# Substitutions in a minibinder against sulfhydryl oxidase

The target was sulfhydryl oxidase from saccharomyceta.

Target sequence: MANEEQNEDVANTTGHERSEKLPTSVVLGKDGKPCRSCTSFAAWKAMSKNKTRHDAAAQDQGSSVTARSDCPPDVETLGRGTWTLLHSIAATYPEMPSKSQQSDMMSFVKLFSKLYPCWVCSKDFQSYLGKEPPRVQSRDEFGKWLCDAHNEVNRKLGKPQFDCLRWDERWRTGWKDGRCD

Starting minibinder: QKYFGDYKGVEKLSYEERKKINDEMFEKFERLQKNKNLSKEEKEQVKKEFLEFQEKFLNVFFFS

Nobody measured binding here, so every structure and outcome below is a computed prediction.

## Mutant 1: Y15R+F29Q+F50Y+Q54R

In the starting binder, Tyr15 touched target Leu157, while Phe29 and Phe50 lay against target Leu28. Binder Gln54 hydrogen-bonded to the target backbone at Val26 and Leu28 and touched Val27 and Trp119. The combination was predicted to be very harmful. No reliable binding arrangement emerged, perhaps because the cover around Leu28 became more polar or those hydrogen bonds were disturbed.

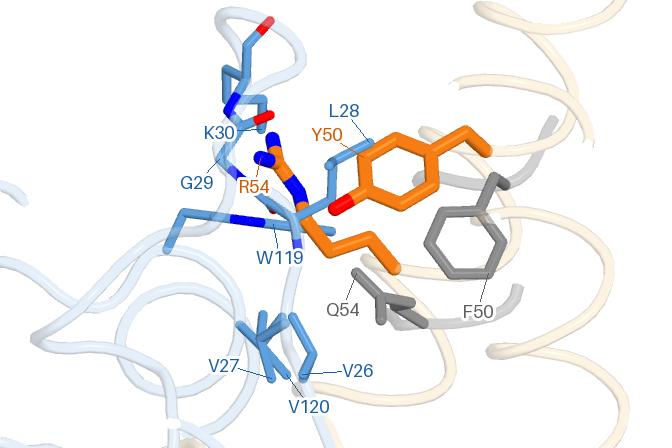
Q54R and F50Y overlaid on the earlier pose near target Val26, Leu28 and Trp119, with old side chains gray, new ones orange and target residues blue. Throughout, dashed lines are the polar contacts of just the one model drawn; the text goes by what most predictions agree on, which may be fewer bonds.

## Mutant 2: E24D+F50L+Q54F+F61I

Binder Glu24 had no steady partner, Phe50 and Gln54 held target Leu28, and the binder's Phe61 nestled among target residues including Trp83, Phe125 and Tyr128. This mutant was predicted to bind much more weakly than the start and could not be placed confidently. Isoleucine may have underfilled the aromatic pocket, and phenylalanine cannot make glutamine's side-chain hydrogen bonds, but neither substitution was tested alone.

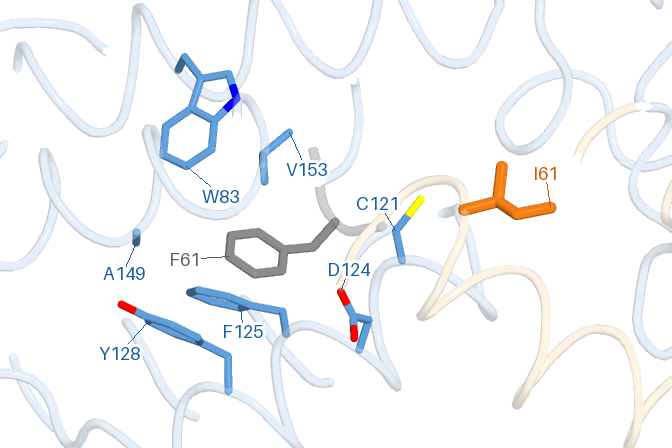
F61I overlaid on the earlier pose among target Trp83, Phe125 and Tyr128.

## Mutant 3: L13F+F26Y+Q54V+N59H

Alongside binder Gln54, this set replaced Leu13, which had no steady contact, and Phe26, which touched target Val26. Binder Asn59 met target Asp124 and Lys156. Much weaker binding than the start was predicted, with no dependable pose. Losing Gln54 was common to all the mutants up to here, making it a suspect without proving it responsible.

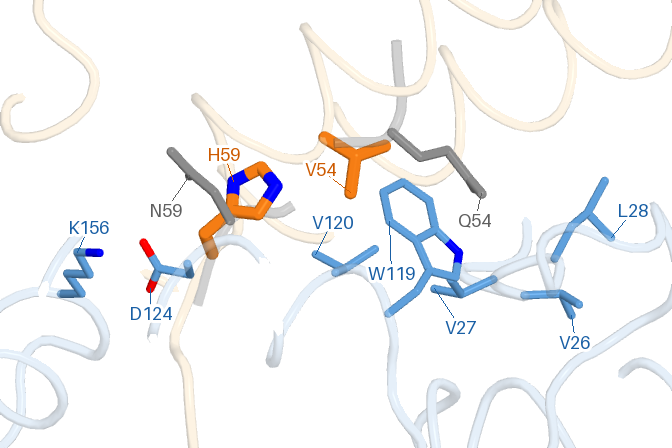
Q54V and N59H with target Val26, Leu28, Asp124 and Lys156.

## Mutant 4: K20W+F26I

In the binder's first helix, Lys20 grazed target Pro23 and Phe26 rested on target Val26. The pair was predicted to be very harmful relative to the start, and the binder's placement became uncertain. Isoleucine may have been a poor stand-in for the flat ring, or the bulky tryptophan may have interfered.

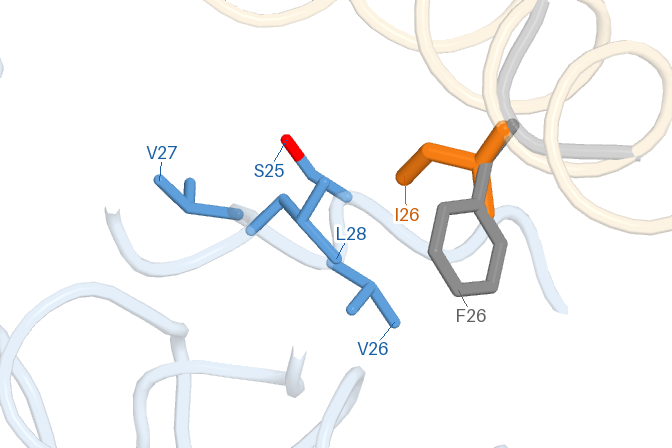
F26I overlaid on the earlier pose beside target Ser25 through Leu28.

## Mutant 5: K8T+L58F

Binder Lys8 made no lasting contact, and Leu58 only brushed target Ser25, Val27 and Val120. The mutant was predicted to bind far more weakly than the start. The new Phe58 pressed against Ser25 and Val27, but the binder shifted and its Phe63 lost target Glu76. Making room for the ring may have cost a better fit elsewhere.

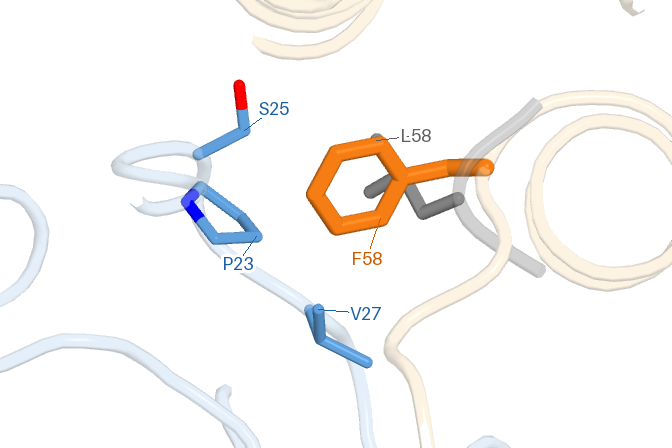
L58F near target Pro23, Ser25 and Val27, with the old binder overlaid on the new pose.

## Mutant 6: K8L+V60F

Binder Val60 sat against target Lys156 and Leu157, whereas Lys8 had no regular partner. Replacing both in the starting design was predicted to be harmful. Phe60 kept the same neighbors, but the pose moved and binder Asp23 lost a hydrogen bond to target Thr24. Extra bulk was a plausible cause, although K8L could have contributed.

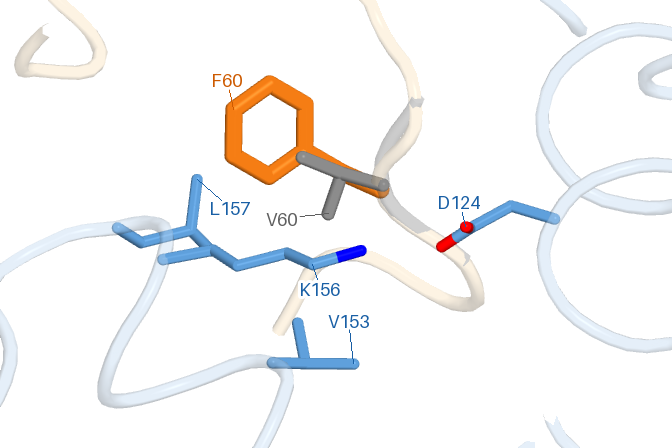
V60F beside target Val153, Lys156 and Leu157.

## Mutant 7: K47V

Lys47, in the binder's second helix, lightly touched target Leu28, Lys30, Asp31 and Gly32. The substitution was predicted to be harmless but no real help, so the start remained the best design so far. Valine still skimmed Leu28 and Gly32, suggesting that the long, charged side chain had contributed little.

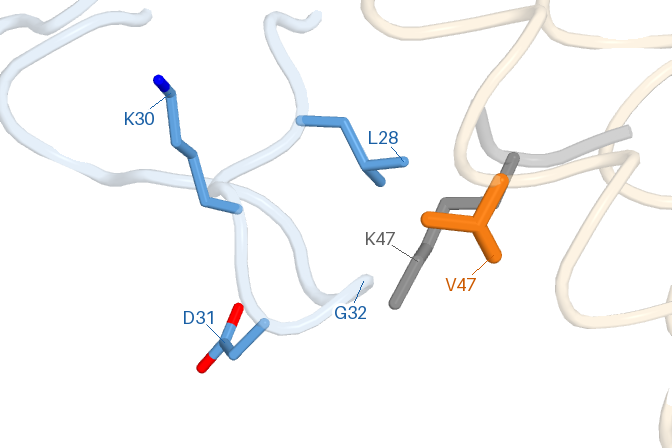
K47V near target Leu28, Lys30, Asp31 and Gly32.

## Mutant 8: N59V

Binder Asn59 leaned on target Asp124 and hydrogen-bonded through its backbone to target Lys156. Valine here was predicted to be very harmful compared with the start. Both interactions survived, so the contacts did not explain the loss. Asparagine adopts loop conformations that are difficult for branched valine, which may have mattered.

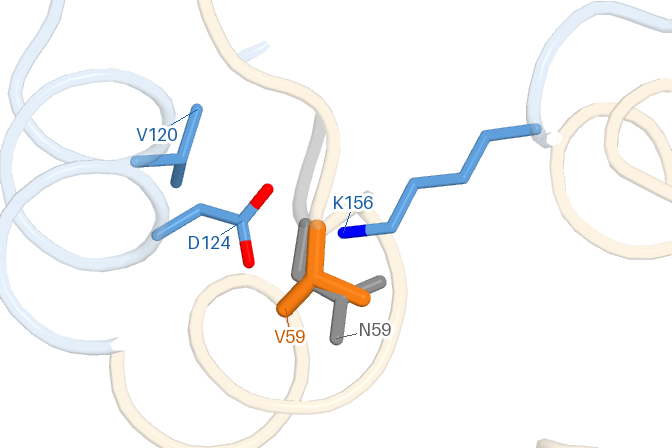
N59V with target Val120, Asp124 and Lys156.

## Mutant 9: K19E+F63R

Binder Lys19 touched target Ser25. The binder's Phe63 contacted target Val75, Glu76, Cys121 and Leu157 and shared a backbone hydrogen bond with Arg80. This mutant was predicted to bind more tightly and became the best design so far.

Glu19 still touched Ser25, while Arg63 kept Val75 and Leu157 and formed a salt bridge with Glu76. Binder Val60 and Ser64 also gained contacts with target Val153 and Arg80, respectively. Pairing a positive side chain with the target's glutamate was a likely benefit, though the two substitutions were not separated.

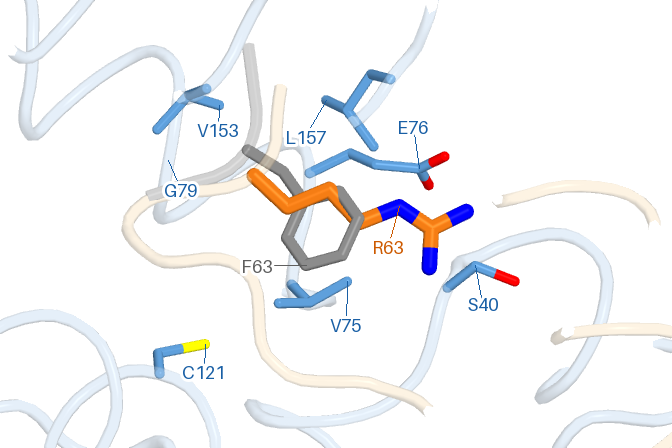
F63R among target Val75, Glu76, Cys121 and Leu157.

## Mutant 10: D23A

In the updated binder, Asp23 touched and hydrogen-bonded to target Thr24. Alanine was predicted to be helpful and was carried forward with K19E+F63R. It gave up the hydrogen bond but fitted against target Pro23, Thr24 and Ser25. A small, helix-favoring residue probably let this loop lie close without burying a charge.

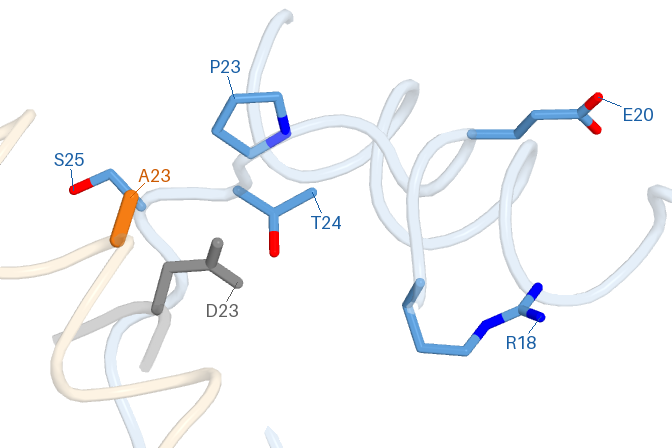
D23A beside target Pro23, Thr24 and Ser25.

## Mutant 11: K28Y+N35H

Neither Lys28 nor Asn35 of the binder had a steady target contact. The mutant was predicted to bind much more weakly than the best design so far, and no trustworthy pose was found. The contacts offered no explanation, though an effect on the binder's own fold was possible.

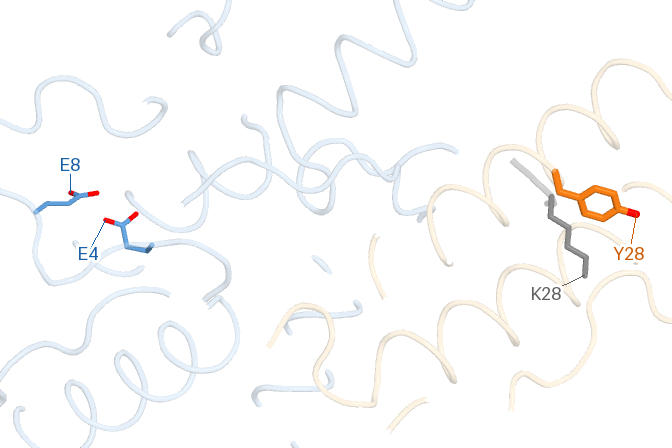
K28Y with target Glu4 and Glu8.

## Mutant 12: K28L+R63Y

Binder Lys28 lacked a stable partner, while Arg63 touched target Val75 and paired with Glu76. Together these substitutions were predicted to be very harmful. Tyr63 made packing contacts like those of the original phenylalanine but no salt bridge, and binder Ala23 lost target Pro23 and Ser25. The missing charge pair probably mattered, although Lys28 had also changed in the previous mutant.

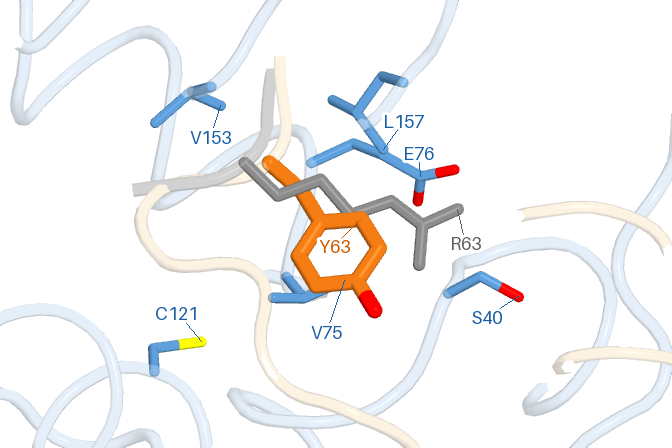
R63Y among target Val75, Glu76, Cys121 and Leu157.

## Mutant 13: F29Y+F50L+L51Q+E55R

Binder Phe29, Phe50 and Leu51 surrounded target Leu28, with Leu51 also reaching target Lys30 and Trp119. Binder Glu55 touched target Trp119 and Lys123. Tighter binding was predicted, and all four substitutions joined the best design so far.

Leu28 stayed covered, while the binder's Tyr29 hydrogen-bonded to the target backbone at Gly32 and its Gln51 did so at Gly29 and Lys30. Arg55 lay against Trp119, and binder Phe26 gained target Leu28 and Pro34. Polar groups able to grip the loop's backbone while preserving packing plausibly helped, but no single substitution could be credited.

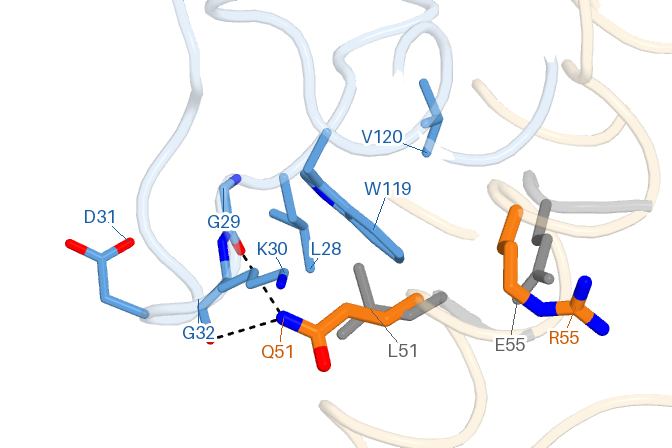
L51Q and E55R near target Leu28, Gly29, Lys30 and Trp119.

## Mutant 14: N59W

Binder Asn59 still touched target Asp124, with its backbone bonded to target Lys156. With tryptophan, the binder was predicted to bind more weakly than the best design so far. Trp59 kept both interactions and added packing against Lys156, but binder Phe26 lost target Pro34. As with valine, the binder's loop may have accommodated asparagine better.

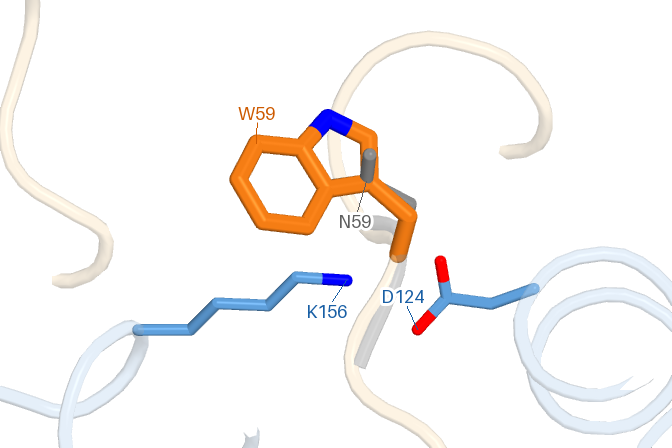
N59W beside target Asp124 and Lys156.

## Mutant 15: N22H+R63H

Binder Asn22 hydrogen-bonded to target Ser25 and the Val26 backbone, and binder Arg63 formed the salt bridge with target Glu76. The two histidines were predicted to be harmful. His22 kept the Ser25 bond but lost the one to Val26. His63 touched Glu76 without a salt bridge, though it regained the backbone bond to target Arg80. Histidine is shorter than arginine and mostly neutral, but either lost interaction could have been responsible.

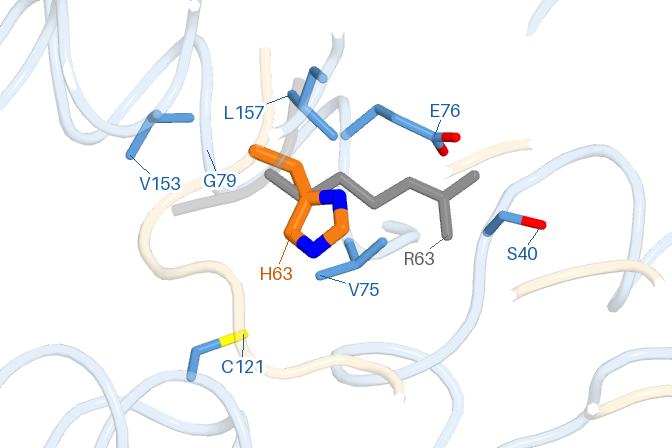
R63H near target Val75, Glu76 and Leu157.

## Mutant 16: L58Y

Binder Leu58 made only glancing contact with target Val27 and Val120. Tyrosine was predicted to weaken binding. It settled against both and hydrogen-bonded to target Ser25, and other hydrogen bonds appeared, yet binder Phe26 lost target Leu28, Pro34 and Met47. Like phenylalanine earlier, the larger ring seemed to gain local contacts at the expense of packing elsewhere.

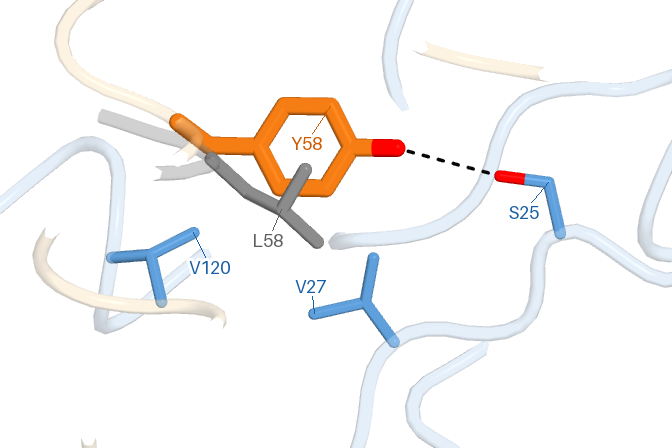
L58Y with target Ser25, Val27 and Val120.

## Mutant 17: E27K+K47A+R55E+N59P

Binder Glu27 grazed target Thr24, Lys47 touched target Gly32, Arg55 lay on target Trp119, and Asn59 met target Asp124 and Lys156. The set was predicted to bind more weakly than the best design so far. Lys27 had no steady partner, Ala47 and Pro59 kept the old contacts, and Glu55 formed a salt bridge with target Lys123. However, binder Phe26 lost target Leu28 and binder Arg63 lost target Leu157. Proline may have strained the loop, though it was not tested alone.

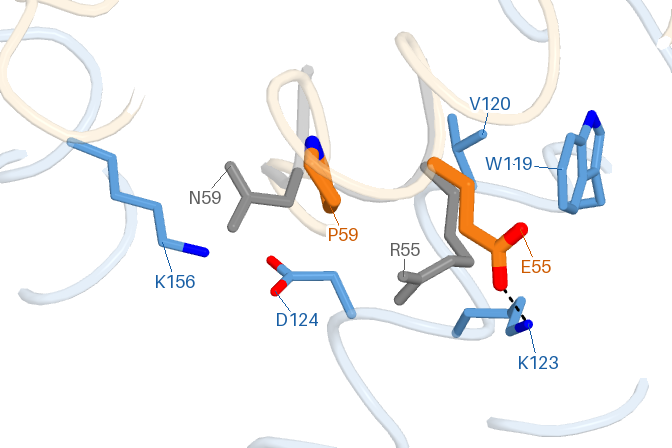
R55E and N59P near target Trp119, Lys123, Asp124 and Lys156.

## The final design and what the predictions favored

The best design overall was mutant 13, carrying K19E+D23A+F29Y+F50L+L51Q+E55R+F63R. It was predicted to bind much more tightly than the start, with a confidently modelled interface.

Final sequence: QKYFGDYKGVEKLSYEEREKINAEMFEKYERLQKNKNLSKEEKEQVKKELQEFQRKFLNVFFRS

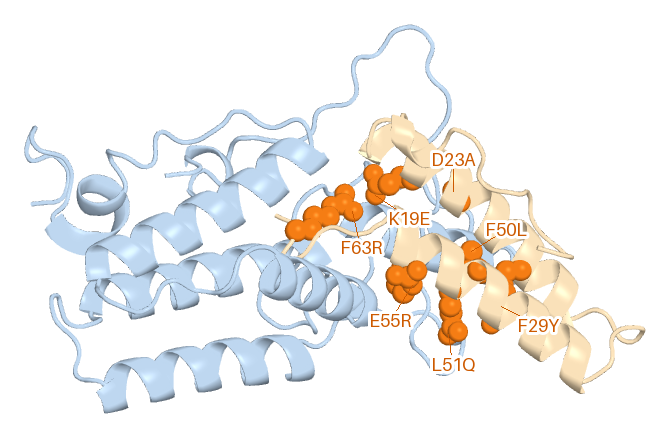
The final complex, with the target pale blue, the binder pale orange and side chains that differ from the start as orange spheres.

The predictions favored a binder that held two regions of the target. In the binder's tail, aromatic Phe61 and Phe62 occupied the hydrophobic site around target Trp83 and Phe125, although neither was varied alone. Beside them, the preferred binder had asparagine at 59, compact valine at 60 and a positively charged arginine at 63 facing target Glu76.

Along the target loop from Pro23 to Pro34, the predictions favored small alanine at binder position 23, hydrophobic packing from Phe26 and Leu50, and hydrogen bonds to the target backbone from Asn22, Tyr29, Gln51 and Gln54.

They disfavored aromatic rings at binder position 58 and replacement of Asn59, even when local contacts increased. On weaker evidence from combined substitutions, they also argued against enlarging Val60 or replacing the binder's Phe26, Lys28, Gln54 or Arg63.